Mutating a nanobody against dihydroneopterin aldolase

The starting design is a 117-residue nanobody modelled against dihydroneopterin aldolase from Methanonatronarchaeia. Nothing here has been made or assayed: structures and outcomes alike are computed.

Target: MNSKIEDSGLFSGNVGDGERCCFELGISLATVFHQFVGTPVGLDSVSEVEKAIETSVCEQPFVIDVKIEISRDEWDGYSSLKPEEINAWVTVSYNDVTVYGRLSFVEELDYPLMWIEEKEVK

Starting design: EVQLVESGGGLVQTGGSLRLSCTASGSILDFPLMGWYRQVPGTQYELVAGIGRLGKTIYEDSVKGRFTISRDNAKNTLYLQMNSLKPEDTGMYYCAGYSKDTSEYSWGQGTQVTVSS

Predicted structure:
Amino acid sequence: MNSKIEDSGLFSGNVGDGERCCFELGISLATVFHQFVGTPVGLDSVSEVEKAIETSVCEQPFVIDVKIEISRDEWDGYSSLKPEEINAWVTVSYNDVTVYGRLSFVEELDYPLMWIEEKEVK
Amino acid sequence: EVQLVESGGGLVQTGGSLRLSCTASGSILDFPLMGWYRQVPGTQYELVAGIGRLGKTIYEDSVKGRFTISRDNAKNTLYLQMNSLKPEDTGMYYCAGYSKDTSEYSWGQGTQVTVSS
């Protein structure tokens, strides 16, 4: 799988492994947010929705782990998942680089922020 | 903070096998990636093998096909089966992971693996 992607001849030789790893992290964080915000969720289904997002996004190349937590103050039936309700931790490894990223609604910013929390380099 | 304790290292001849164990004081599912790292004296740490919370594995190229990482979630234990050992596999092996909950790394104290000719 990964060698087919690398053998494609499409990647610039001067883009380093760290840059590539962070790029792949960005794709995965965006996938969580843009493909799943708006999904109907209720108290009886929230665990299954969390697991569905985790397993689906974790199938992407270089994604090692996805953890999702959906937080809602009041569960009154089911309704669309809102930007302030989804929290994600995504781990990506590309060659010798591992990065740990986050998606969370930051109330001080009024914004669903995606960021690189930590980068492990060997 | 989760504490990690390695065991299973030792002296073995080229071509031999060892199985390393790493026992955690808490749930190993707190780590999005748990791994075995090795250090040859005077060098930096390198990830030899890692396993994600959902079961995905990664391996350094030089150990692919010879080493197998696994875990037992009920025992909070991580394993590294090391087969067809070579002298260049000699080093101190550490169990480690980055905790999602604390945003800090946990490292064991290491176990020595020595492969003789």

Numbering is sequential along each chain, not by an antibody scheme. The nanobody's CDR2 lies against the target's helix residues E54 and C58 and the strand around D65. CDR3 crosses neighbouring strands, reaching target K67, W89, Y100 and the acidic E117, E118 and E120. CDR1 and framework Y37 add contacts. This design is the current lead at the outset.

1. Q: What happens with L to R at position 54 and Y to G at position 105? Binder L54 rests on target E54 and C58, and Y105 on target E118 and E120.
A: The predicted loss is large, and the mutant has no reliable placement. Both mutations give up nonpolar surface, so either could be responsible.

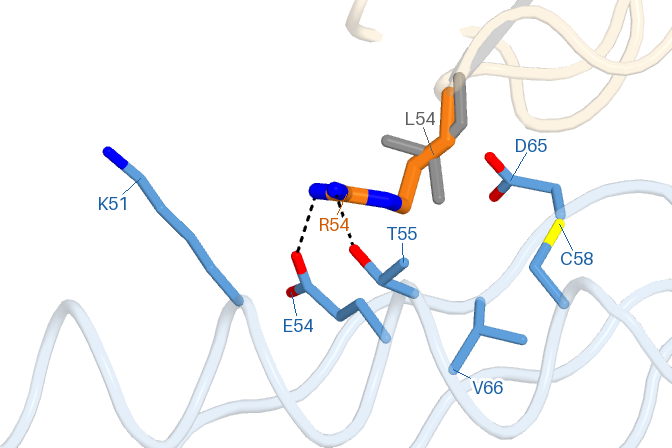
L to R at position 54 near target E54 and C58, with the old side chain gray, the new one orange and target residues blue. Dashes in these pictures mark polar contacts in a single prediction; some don't hold up in repeat predictions, and the text doesn't count them.

2. Q: How does K to R at position 56 fare with Y to G at position 105? Binder K56 hydrogen-bonds to the backbone of target C58, Q60 and V63; Y105 covers target E118 and E120.
A: Again a large predicted loss, with no dependable pose. The missing tyrosine ring is a shared suspect, though arginine may also fit lysine's backbone niche poorly.

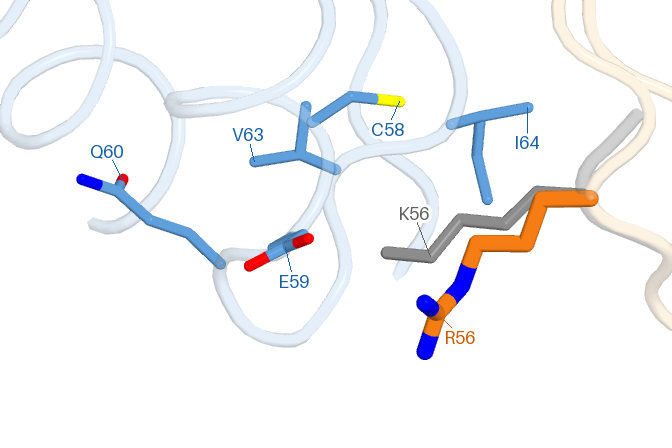
K to R at position 56, overlaid on the earlier pose, near target C58, Q60 and V63.

3. Q: What about P to A at position 32 and G to N at position 52? Binder P32 lies against target D65 and Y100, while G52 grazes target I64 and D65.
A: A large loss is predicted, and the docking is uncertain. Position 52 may lack room for a side chain.

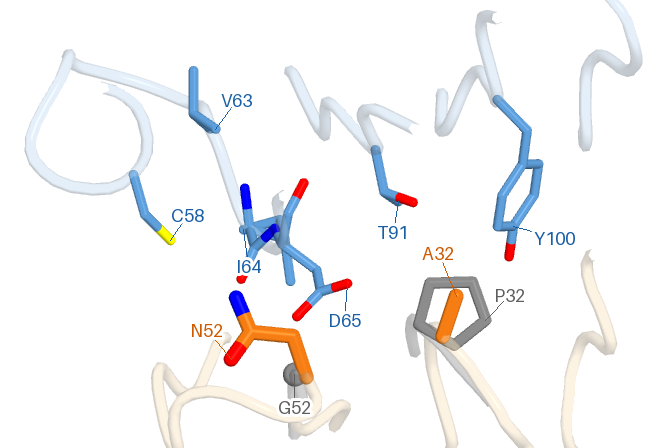
P to A at position 32 and G to N at position 52, overlaid on the earlier pose, near target I64, D65 and Y100.

4. Q: And G to T at position 52 with L to I at position 54? Binder G52 skims target I64 and D65; L54 contacts target E54 and C58.
A: This brings a large predicted loss and no trustworthy pose. Both new residues branch next to the backbone, which could crowd CDR2.

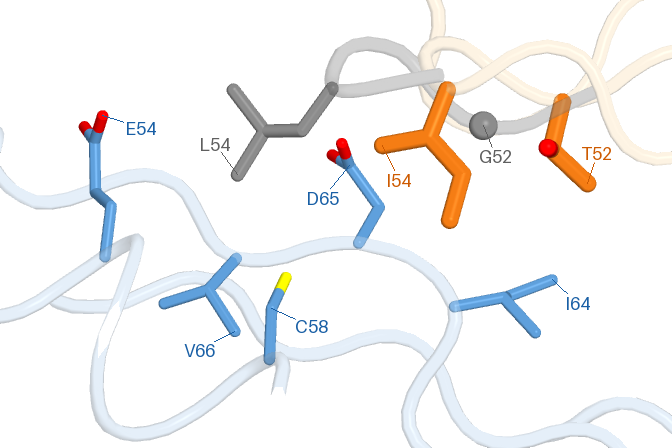
G to T at position 52 and L to I at position 54, near target E54, C58 and I64.

5. Q: What follows from R to N at position 53 and Y to R at position 98? Binder R53 forms salt bridges with target E54 and D65, hydrogen-bonds to the D65–V66 stretch and sits by the like-charged K67. Binder Y98 lies on target Y100 and E118 and hydrogen-bonds to E117.
A: Predicted binding is about unchanged, so the lead stays. N53 keeps a backbone hydrogen bond to target D65, while R98 retains the packing and pairs with target E117. That new salt bridge may offset those lost.

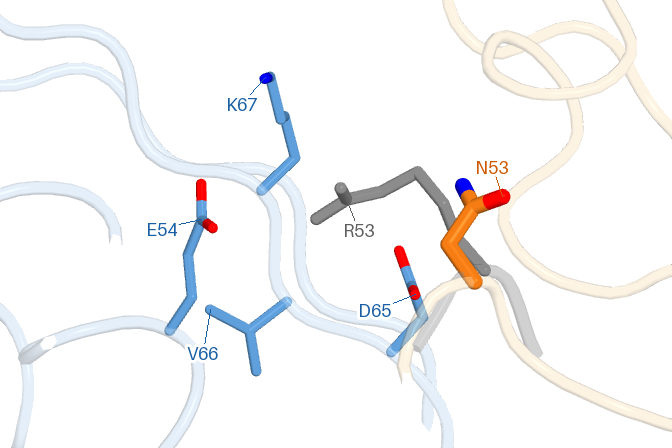
R to N at position 53, near target E54, D65 and K67.

6. Q: Suppose the mutations are R to I at position 53 and Y to L at position 98? Binder R53 pairs with target E54 and D65, and Y98 bonds to target E117.
A: The predicted loss is large, with no settled pose. Neither side chain can hydrogen-bond, which probably suits these acidic patches badly.

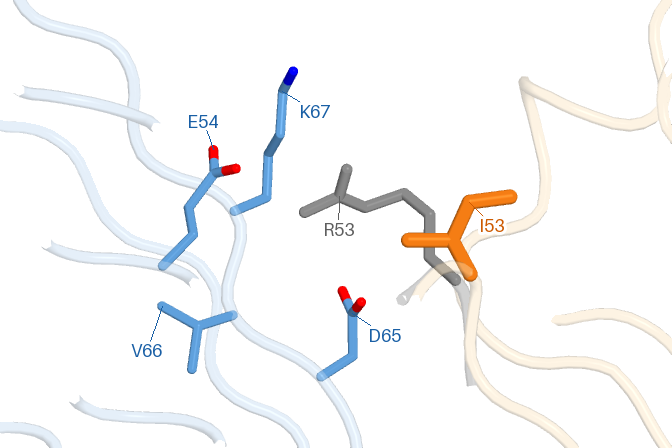
R to I at position 53, overlaid on the earlier pose, near target E54 and D65.

7. Q: What do I to L at position 58 and S to T at position 103 do? Binder I58 only brushes target I64 and S93; S103 hydrogen-bonds to target E117.
A: They give a predicted gain, and this mutant becomes the current lead. L58 settles against target I64 and S93, although T103 only grazes E117 and R53 loses its backbone bond to D65. Closer packing is a plausible reason, but neither mutation is tested alone.

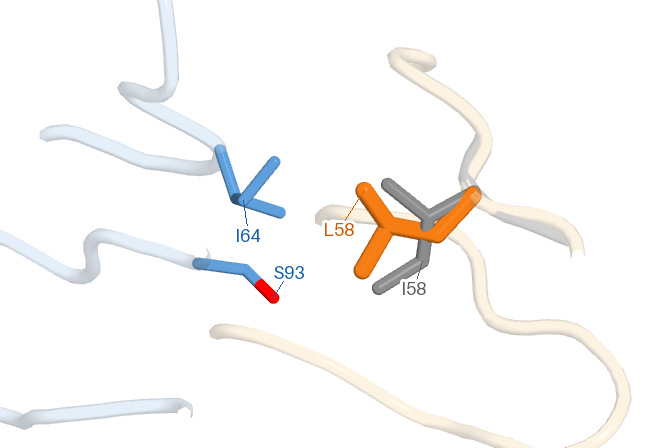
I to L at position 58, beside target I64 and S93.

8. Q: How do L to W at position 58 and Y to W at position 105 compare? Binder L58 touches target I64 and S93, and Y105 touches target E120.
A: A large predicted loss results, without a credible pose. Tryptophan may be too bulky at one or both sites.

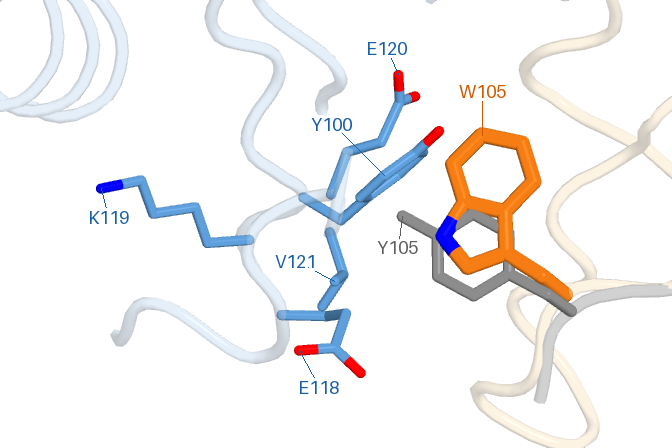
Y to W at position 105, overlaid on the earlier pose, near target Y100, E118 and E120.

9. Q: What of P to F at position 32 and K to D at position 100? Binder P32 meets target D65 and Y100; K100 lies along target K67 and W89 and pairs with E69.
A: The outcome is a predicted loss. F32 reaches target K67, W89 and Y100, and D100 pairs with K67, but binder R53 loses its salt bridge to E54. Aspartate gives up lysine's packing and may be unwelcome near target D65 and E69.

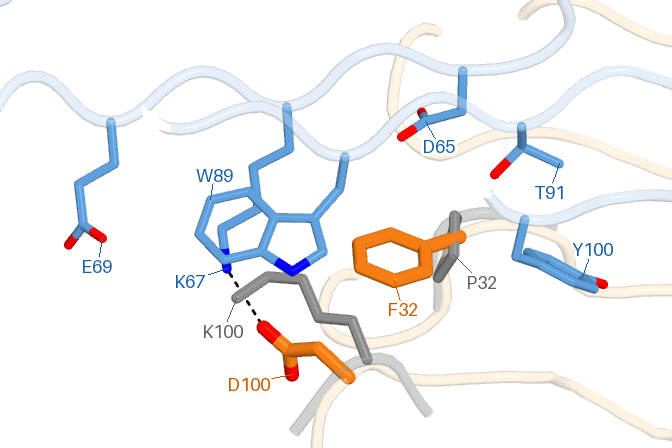
P to F at position 32 and K to D at position 100, near target K67, E69 and W89.

10. Q: And P to S at position 32 with K to R at position 100? Binder P32 rests on target D65 and Y100, and K100 contacts target K67, W89 and E69.
A: A gain is predicted, and both mutations join the current lead. S32 still touches target Y100. R100 keeps the packing and shifts the salt bridge to target D65, which also hydrogen-bonds with the backbone of binder R53 and L54. This network around D65 may explain the pair's advantage.

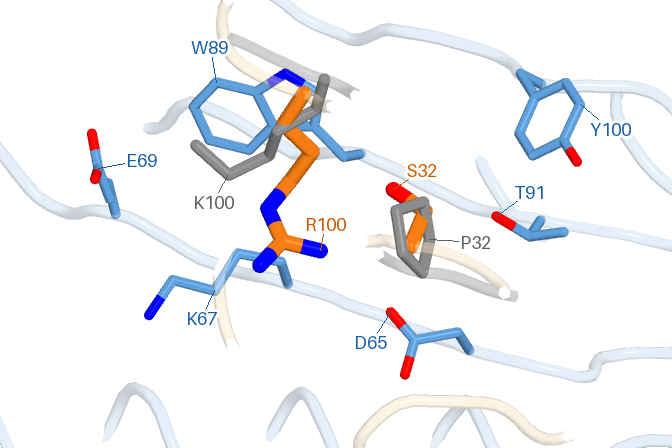
P to S at position 32 and K to R at position 100, near target D65, W89 and Y100.

11. Q: What comes of R to Y at position 53 and R to W at position 100? Binder R53 pairs with target E54; R100 pairs with target D65 and lies on K67 and W89.
A: The mutant shows a large predicted loss. Y53 retains just a backbone bond to target D65, and W100 packs against D65, K67 and W89. Packing apparently cannot replace the lost charge pairs.

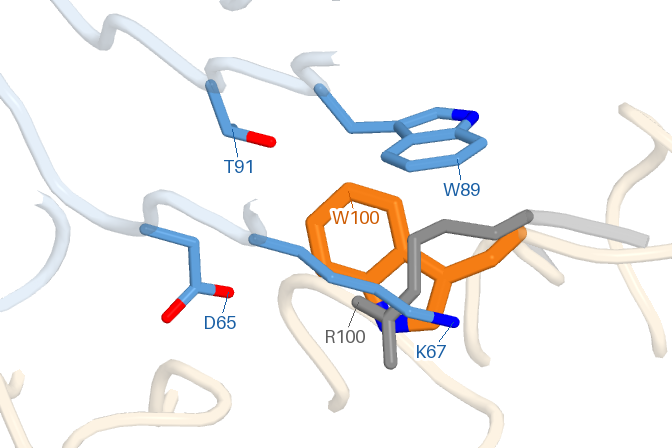
R to W at position 100, near target D65, K67 and W89.

12. Q: What about L to Q at position 58 and Y to W at position 98? Binder L58 touches target I64; Y98 covers target Y100 and E118 and bonds to E117.
A: A loss is predicted. Q58 stays on target I64 and adds a hydrogen bond to S93; W98 keeps the packing but drops the E117 bond. That missing bond, or a polar group beside I64, may be the cost.

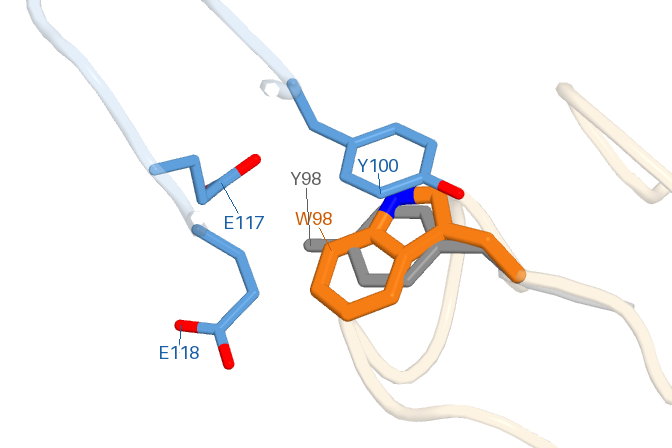
Y to W at position 98, near target Y100, E117 and E118.

13. Q: How do G to A at position 52 and Y to S at position 98 fare? Binder G52 brushes target I64 and D65, while Y98 contacts target Y100, E117 and E118.
A: They bring a large predicted loss, and the pose is unresolved. Even a methyl may crowd position 52, and serine probably lacks tyrosine's reach.

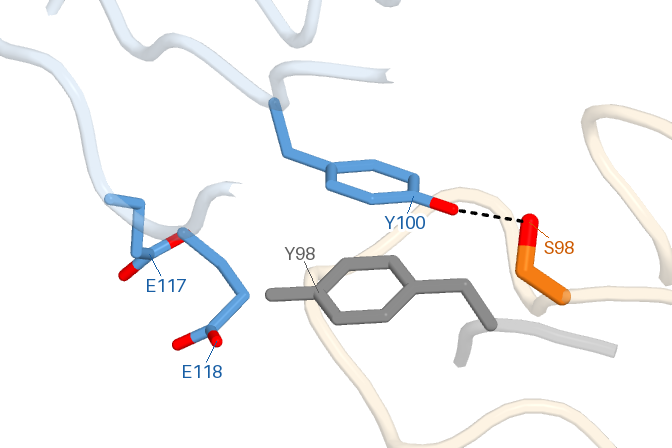
Y to S at position 98, near target Y100, E117 and E118.

14. Q: And G to Y at position 52 with Y to L at position 98? Binder G52 just meets target I64 and D65; Y98 spans target Y100, E117 and E118.
A: The predicted loss is large, with no convincing placement. Every mutant replacing G52 shares this fate, suggesting a need for glycine, though each carries another mutation.

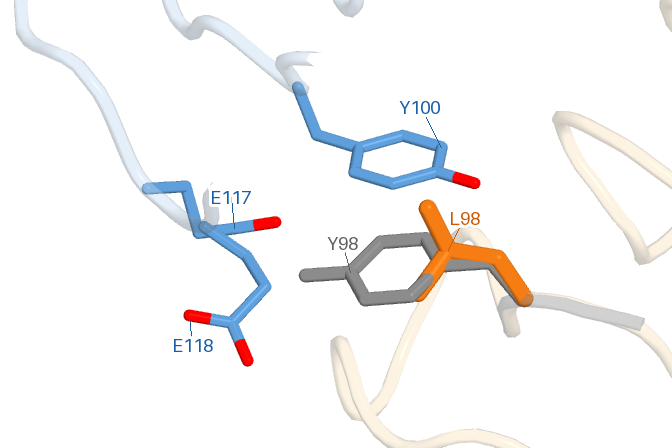
Y to L at position 98, overlaid on the earlier pose, near target Y100, E117 and E118.

15. Q: What happens with S to Y at position 32 and Y to R at position 105? Binder S32 touches target Y100; Y105 both packs against and hydrogen-bonds to target Y100 and E120.
A: A large loss is predicted. Y32 reaches target W89, Y100 and E117, while R105 makes only a salt bridge with E120. Binder Y98 and T103 let go of E117, so Y32 may be displacing useful contacts as position 105 sheds its own.

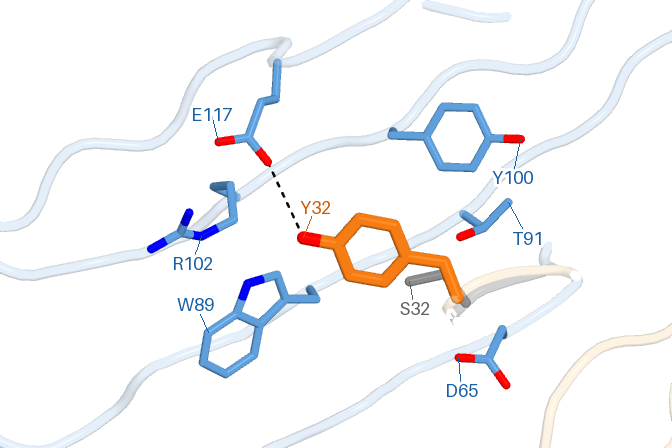
S to Y at position 32, near target W89, Y100 and E117.

16. Q: What do Y to R at position 98 and R to N at position 100 do? Binder Y98 contacts target Y100, E117 and E118; R100 pairs with target D65 and lies on K67 and W89.
A: Together they give a predicted loss. R98 stays on target Y100 and pairs with E118, but N100 touches only W89, and binder R53 takes over the D65 salt bridge. Since R98 appears without penalty in mutant 5, the shorter N100 is the likelier cause.

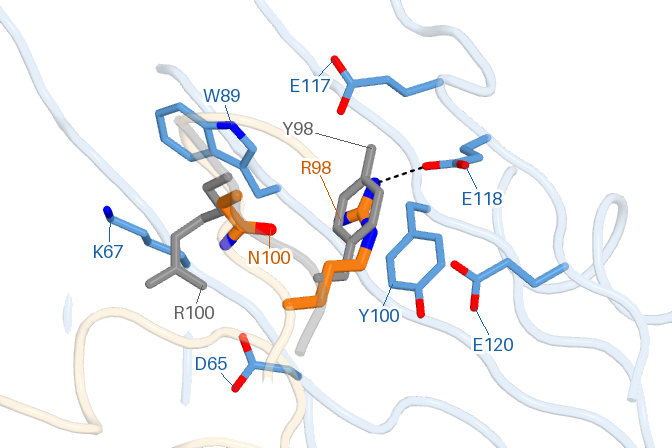
Y to R at position 98 and R to N at position 100, near target D65, W89 and E118.

17. Q: What about S to G at position 32 and T to P at position 103? Binder S32 rests on target Y100, and T103 on target E117.
A: The result is a large predicted loss. G32 leaves target Y100 and grazes D65, while P103 still touches E117. These small contact changes hardly explain it; altered loop flexibility might.

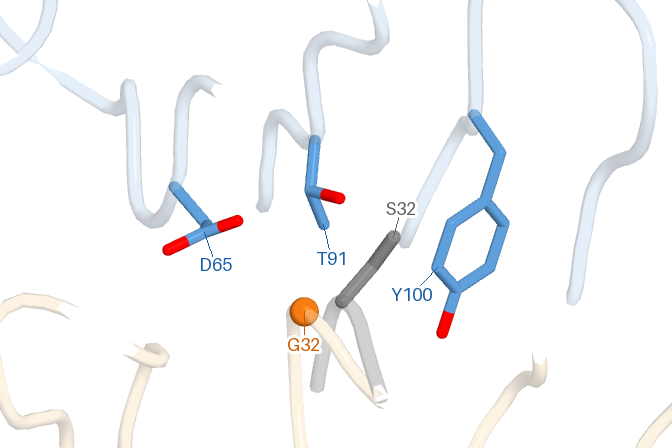
S to G at position 32, near target D65, T91 and Y100.

The best design overall is mutant 10, a large predicted gain over the start with a confidently modelled interface. It carries P to S at position 32, I to L at position 58, K to R at position 100 and S to T at position 103.

Final design: EVQLVESGGGLVQTGGSLRLSCTASGSILDFSLMGWYRQVPGTQYELVAGIGRLGKTLYEDSVKGRFTISRDNAKNTLYLQMNSLKPEDTGMYYCAGYSRDTTEYSWGQGTQVTVSS

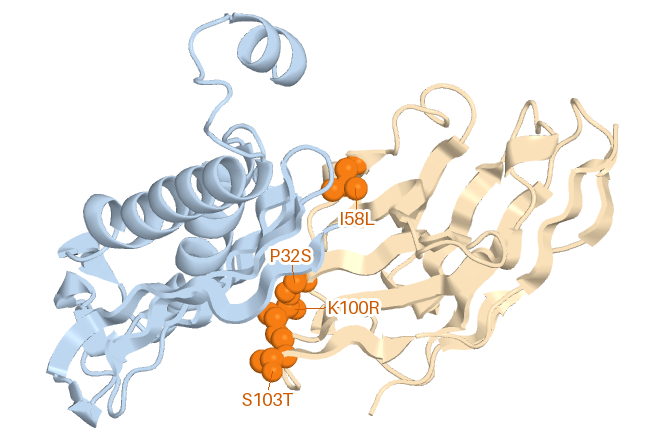
The final complex, with the target pale blue, the binder pale orange and side chains that differ from the start as orange spheres.

What does this target want? The predictions favor long, positively charged binder side chains: R53 for target E54, K56 for the backbone of target C58, Q60 and V63, and R100 for target D65, with packing on K67 and W89. They favor leucines at binder positions 54 and 58, against target C58 and I64, and tyrosines at 98 and 105, which combine packing with hydrogen bonds across target Y100, E117, E118 and E120. Small residues suit the remaining positions: serine at 32, glycine at 52 and threonine at 103.

The predictions argue against any side chain at 52, aromatic bulk at 32, losing the length or charge at 100, and replacing Y105. Positions 53 and 98 show some latitude, tolerating asparagine and arginine together. Because all mutations come in pairs, each single-position preference remains an inference.